Changing a minibinder against a DUF1934 protein

A phenylalanine at the end of a strand, just before a glycine turn, marks one side of the binding site on this DUF1934 domain-containing protein from Bacillota. The rest of the site is mostly strands, rich in glycine and dotted with hydrophobic and acidic side chains. The binder has 74 residues and three helices.

Target sequence: MAEHVQITVRSTSRFGGQEDQLIFRGTGTLEKLPEGWHLRYEAANEADGSAIVSDVKLETATHRAVVINEADSGGYGLLLDPKTPTATRIDGGDGGSLTLNVVTQEVAWQLSRQGHGFITLAYTLLIGTQPLSVLRVELTLTKEENRT

Starting binder sequence: MTPEERKRAIEGLARAIKRMIAFIRENVHDGELNAFADRAEAYMRYKLENDGYSDSTLKALAVIYFALKVILGL

All structures and outcomes here are computed, and none has been confirmed by experiment. Each variant is compared with the parent sequence, meaning the best design up to that point, and every change is to the binder.

1. K59R replaces a helix 3 lysine that has no lasting contact with the target. Is this variant predicted to be a stronger binder? Prediction: No, it binds about as well, and the parent sequence stays. Arg59 does not engage the target either, so exchanging these positive side chains probably leaves the interface undisturbed.

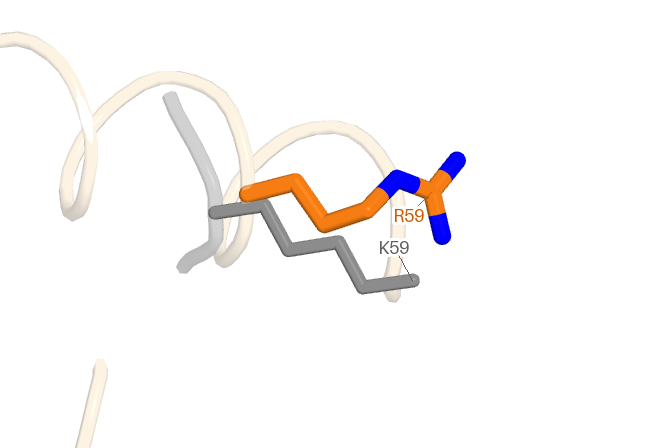
K59R is shown with the old side chain in gray and the new in orange; target residues, blue in these close-ups, are too distant to appear here. These views use one predicted model apiece and draw its polar contacts as dashes; only those that persist from model to model count as bonds in the text.

2. E32D, F36L and R39H all alter helix 2. Glu32 rests on the target's Leu98 and Ile127, Phe36 covers its Gly92, Gly96, Ser97 and Leu98, and Arg39 grazes its Gly95 to Ser97. Do these changes give the target a stronger predicted partner? Prediction: No, a far weaker one, and they are dropped. The binder can no longer be placed reliably. Each new side chain is shorter and may fall short of the target, but none can be blamed individually.

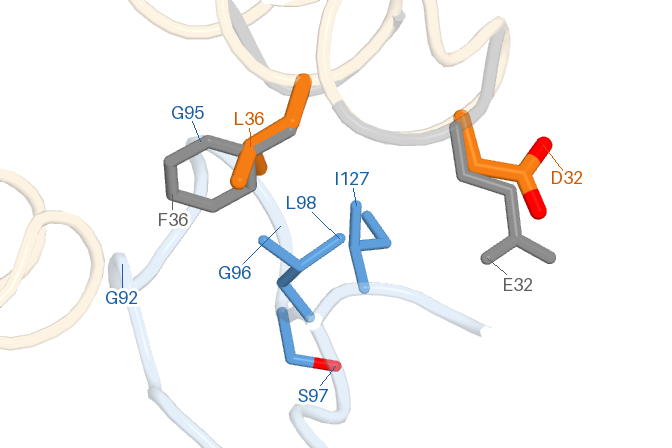
F36L and E32D are laid onto the earlier design's pose, near the target's Gly92, Gly96, Leu98 and Ile127.

3. E32Y, F66M and A67F come together. Glu32 meets the target's Leu98 and Ile127, Phe66 lies across its Ala71 and Ser73 to Tyr76, and Ala67 brushes its Ile90 to Gly92. Is the combination expected to enhance or reduce affinity? Prediction: It is expected to reduce it greatly, and is discarded. The binding arrangement becomes uncertain. Losing a flat ring at position 66 or adding bulk at 32 or 67 could each contribute.

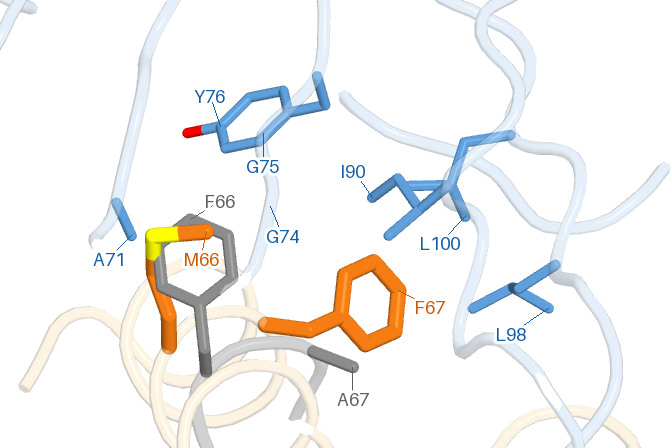
F66M and A67F appear with the target's Ala71, Gly74, Gly75, Tyr76, Ile90 and Leu98.

4. G73Q adds a side chain in the binder's tail, where the Gly73 backbone hydrogen-bonds to the target's Ser13. Would it make predicted binding worse or better? Prediction: Much worse, so glycine stays. No dependable placement emerges. Glycine fits tight spaces and allows backbone angles that other residues resist, and the tail may need either property.

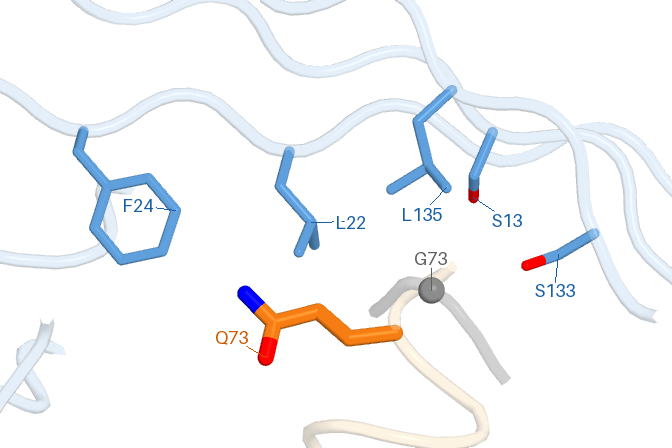
G73Q is shown near the target's Ser13, Leu22, Phe24, Ser133 and Leu135.

5. L74A trims the binder's last residue, which leans on the target's Asp20. Before it goes on an order sheet, is it predicted to hurt binding? Prediction: No, it is essentially neutral, and the parent sequence is kept. Ala74 only skims the target's Leu22, while the binder's Tyr43 gains contact with the target's Gly95. A terminal leucine against a charged residue probably contributes little.

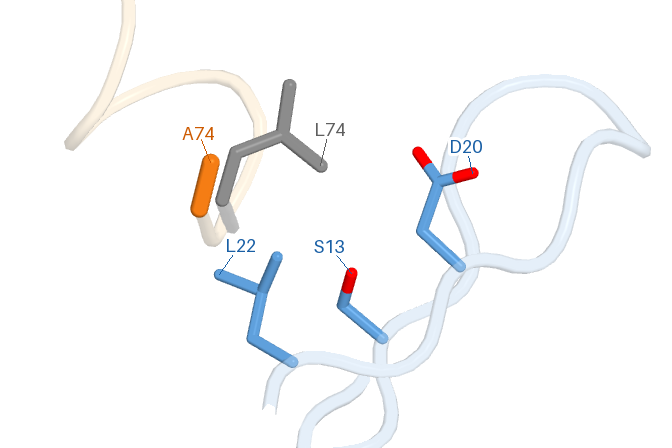
L74A is shown with the target's Ser13, Asp20 and Leu22.

6. E32Y now comes alone, replacing the glutamate that lies against the target's Leu98 and Ile127. Could it give a tighter modelled hold? Prediction: No, a looser hold, and Glu32 remains. The complex is too uncertain to assign new contacts, though a rigid ring may fit less readily than a flexible glutamate. The loss is smaller than in variant 3, suggesting that F66M, A67F or both add to the damage there.

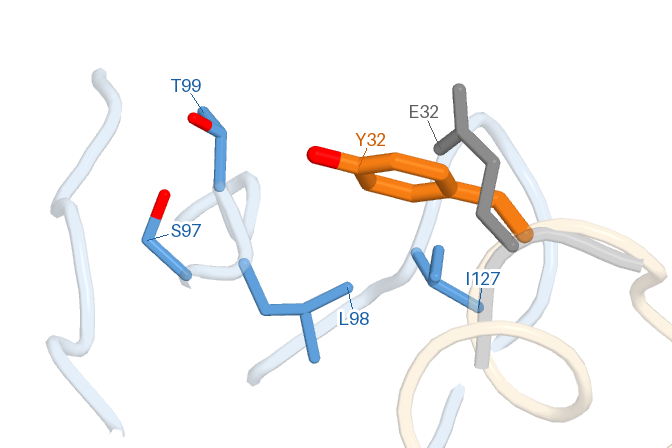
E32Y is shown beside the target's Ser97, Leu98, Thr99 and Ile127.

7. F36S replaces the ring covering the target's Gly92, Gly96, Ser97 and Leu98. Is this variant a stronger binder in the computation? Prediction: No, it is a far weaker one, and Phe36 stays. The binder's position on the target is left unresolved. Glycines expose flat backbone that an aromatic ring can cover, and a small polar serine presumably cannot substitute. Variant 2, which also removes this ring, fits that reading.

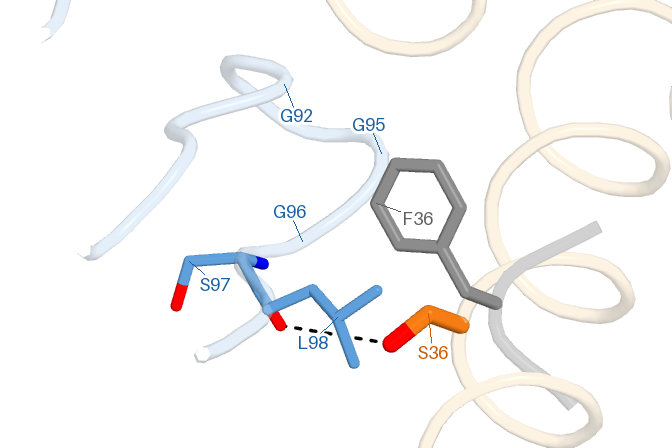
F36S is shown with the target's Gly92 and Gly95 to Leu98.

8. F23E, A40N and V70M alter one position in each helix. Phe23 touches the target's Phe15 and Gln18, Ala40 just reaches its Gly95, and Val70 sits on its Tyr76 and Ile90. Does the target gain a stronger predicted partner? Prediction: No, an equivalent one, so the parent sequence stands. On the target, Phe15 now meets Glu23, Gly95 meets Asn40, and Tyr76 and Ile90 meet Met70. The binder's Phe66 loses the target's Ser73. These positions seem tolerant, although opposing effects could be cancelling.

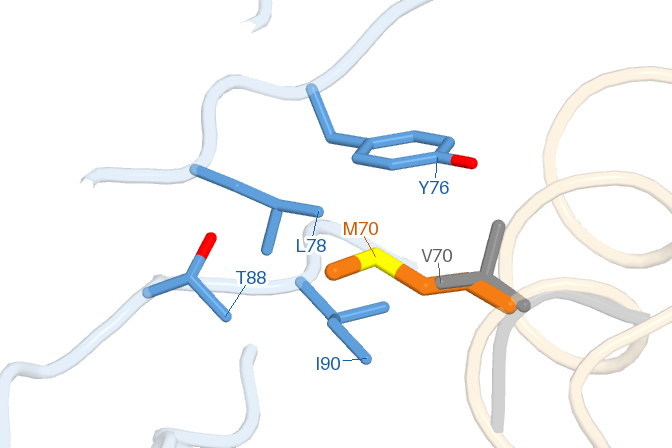
V70M is shown among the target's Tyr76, Leu78, Thr88 and Ile90.

9. V63R replaces a helix 3 valine that rests on the target's Gly92. Is it expected to raise or lower affinity? Prediction: It is expected to raise it greatly, and this variant becomes the parent sequence. Arg63 keeps the Gly92 contact, forms a salt bridge with the target's Asp91 and hydrogen-bonds to that residue's backbone. The binder's Arg39, Tyr43 and Ile64 settle against the target's Gly95, while its Phe36 leaves the target's Gly92. The likely source of the gain is a long, positive side chain reaching an acid that valine cannot pair with.

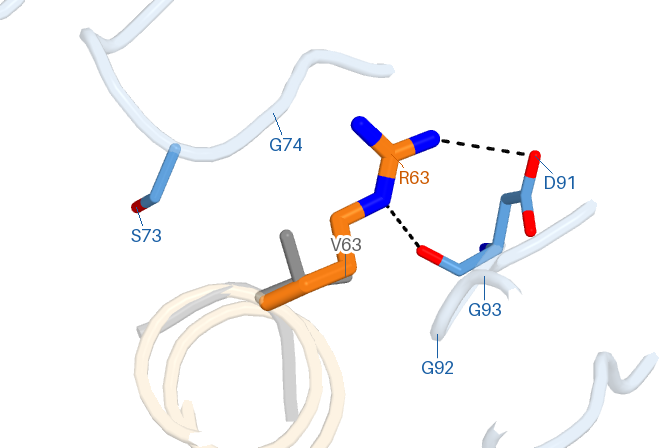
V63R is shown with the target's Ser73, Gly74 and Asp91 to Gly93.

10. V70I slightly enlarges the side chain lying on the target's Tyr76 and Ile90. Would modelled binding be worse or better? Prediction: Neither, and valine stays for now. Ile70 touches the same residues, as methionine does in variant 8, so this patch appears to accept several hydrophobic shapes.

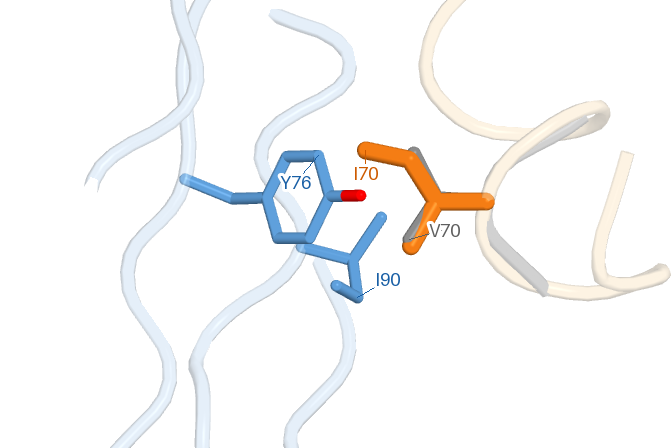
V70I is shown against the target's Tyr76 and Ile90.

11. A40L enlarges a helix 2 alanine that only grazes the target's Gly95. Is it predicted to harm binding? Prediction: No, it helps, and it joins V63R in the parent sequence. Leu40 sits against that glycine, which the binder's Arg39 and Ile64 now leave. Arg63 moves its backbone hydrogen bond from the target's Asp91 to the target's Ser73, keeping the salt bridge. Asparagine also reaches Gly95 in variant 8, without a net gain, so leucine's nonpolar bulk may be what counts, though the accompanying changes blur that comparison.

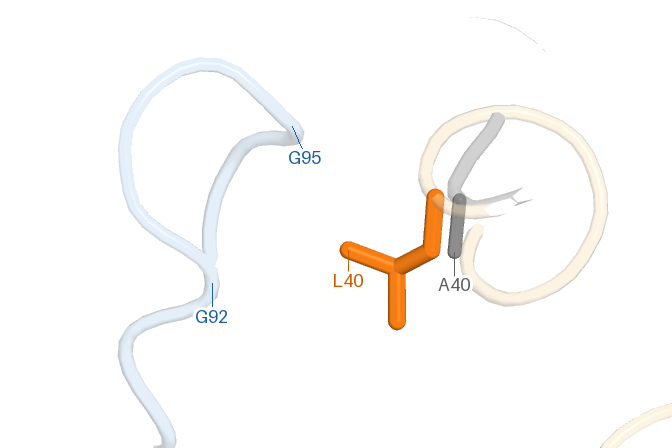
A40L is shown near the target's Gly92 and Gly95.

12. F23R replaces the helix 1 ring that touches the target's Phe15 and Gln18. Could it tighten the predicted hold? Prediction: No, the hold stays similar, and Phe23 is retained. Arg23 keeps Gln18 and forms a salt bridge with the target's Asp20, while the binder's Asn27 takes up contact with the target's Phe15. The new charge pair may merely offset the lost ring contact. Together with variant 8, this suggests a permissive position.

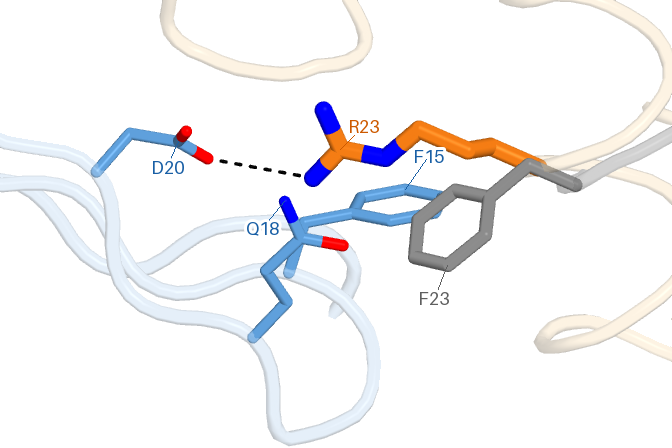
F23R is shown with the target's Phe15, Gln18 and Asp20.

13. D30N removes the charge from a binder loop residue resting on the target's Ile127. Is the variant predicted to bind more strongly? Prediction: No, about as well, and it is not adopted. Asn30 keeps that contact and hydrogen-bonds to the target's Gln130, while the binder's Ile71 loses the target's Ile90. A surface hydrogen bond competes with water, which may explain the lack of benefit.

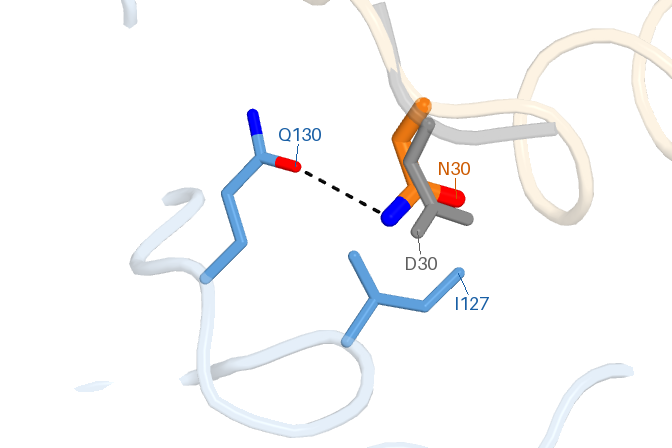
D30N is shown beside the target's Ile127 and Gln130.

14. V28W replaces a binder loop valine that sits against the target's Phe15 and Leu132. Does it offer the target a stronger computed partner? Prediction: No, a much weaker one, so Val28 stays. Trp28 keeps both neighbors, adds the target's Gly16 and Gln130, and hydrogen-bonds to the backbone of the target's Pro131. However, the binder's Phe23, Asp30 and Leu33 lose the target's Gln18, Ile127 and Leu132, respectively. The large ring probably props the surrounding surfaces apart.

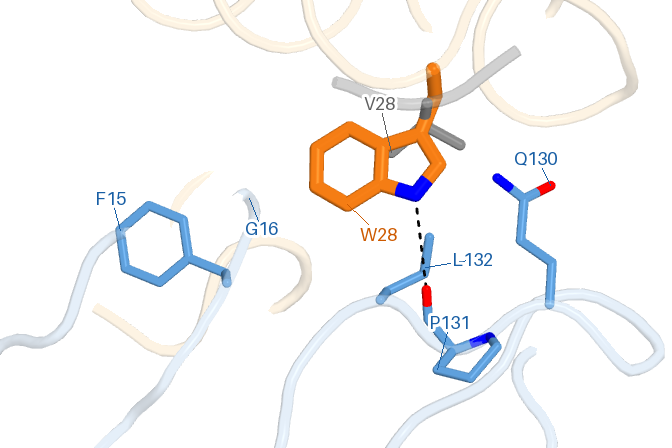
V28W is shown among the target's Phe15, Gly16 and Gln130 to Leu132.

15. A67P replaces the helix 3 alanine that lightly touches the target's Ile90 to Gly92. Is it expected to enhance or reduce affinity? Prediction: It is expected to reduce it, and is set aside. Pro67 presses on the target's Ile90 and Gly92, and the binder's Asn27 meets the target's Phe15. But Arg63 loses the target's Ser73 and Gly92, along with its salt bridge to Asp91. Proline cannot donate a helical hydrogen bond, so it may distort the turn that positions this arginine.

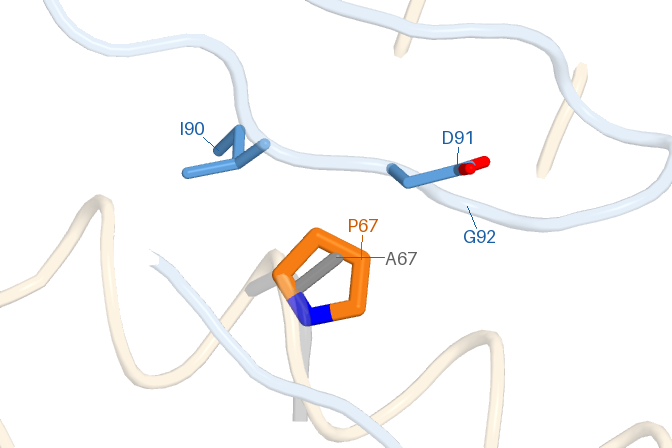
A67P is shown with the target's Ile90, Asp91 and Gly92.

16. I71T alters a helix 3 residue that lies against the target's Ile90 and Leu98 and hydrogen-bonds through its backbone to the target's Ser133. Would predicted binding be worse or better? Prediction: Far worse, and Ile71 stays. Thr71 loses the hydrogen bond and only brushes the target's Ile90, Leu98, Leu100, Leu125, Leu132 and Ser133. The binder's Phe23 also leaves the target's Gln18. A smaller, polar side chain likely underfills this hydrophobic pocket.

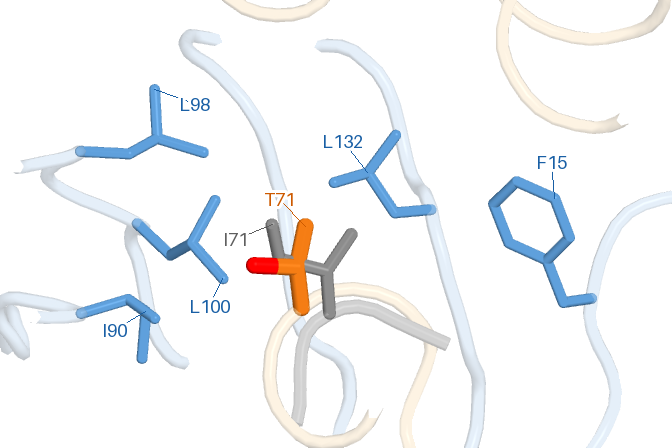
I71T is shown among the target's Phe15, Ile90, Leu98, Leu100 and Leu132.

17. A37L, Y43N and V70I come together. Ala37 has no lasting target contact, Tyr43 lies against the target's Asp94 and Gly95 and hydrogen-bonds to the former, and Val70 rests on the target's Tyr76 and Ile90. Before ordering, should we expect binding to suffer? Prediction: No, it improves, and all three changes are kept. Leu37 stays clear of the target, Asn43 just skims its Gly92, Asp94 and Gly95, and Ile70 keeps valine's partners. The binder's Arg39 gains a hydrogen bond to the target's Gly95 backbone, Phe36 shifts from the target's Gly96 to its Gly92, and Asn27 meets its Phe15. The binder's Leu33 and Leu40 lose the target's Leu132 and Gly95, respectively. Helix 2 may be settling differently, but the contacts do not clearly explain the gain, and no single change can be credited.

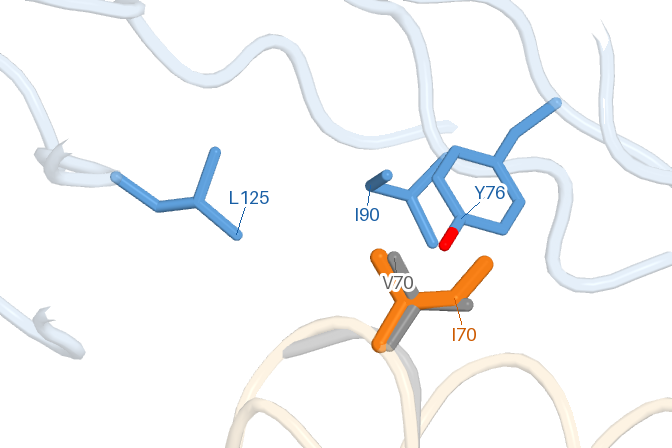
V70I is shown with the target's Tyr76, Ile90 and Leu125.

Variant 17 is the best design overall. It carries A37L, A40L, Y43N, V63R and V70I, has a confidently modelled interface, and is predicted to bind far better than the starting binder.

Final binder sequence: MTPEERKRAIEGLARAIKRMIAFIRENVHDGELNAFLDRLEANMRYKLENDGYSDSTLKALARIYFALKIILGL

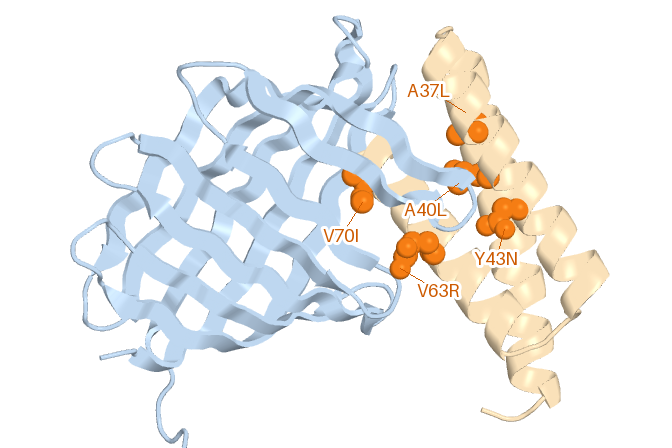
The final complex shows the target in pale blue and the binder in pale orange, with side chains that differ from the start as orange spheres.

For this target, the predictions favor a binder with a long, positive side chain at position 63 to pair with the target's Asp91, an aromatic ring at 36 over the target's glycine-rich stretch, and a full-sized hydrophobic residue at 71 near the target's Leu98. They also favor leucine over alanine at 40, a compact side chain at 28 beside the target's Phe15, glutamate over tyrosine at 32, and glycine at 73. Binder Phe66 covers the target's Gly74 to Tyr76 and seems worth keeping, though it is never changed alone. Position 70 accepts several hydrophobic residues, and 23, 30, 59 and 74 tolerate the changes tried. The predictions argue against small polar residues at 36 or 71, tryptophan at 28 and proline at 67, and against assuming that an added contact helps when it costs existing ones.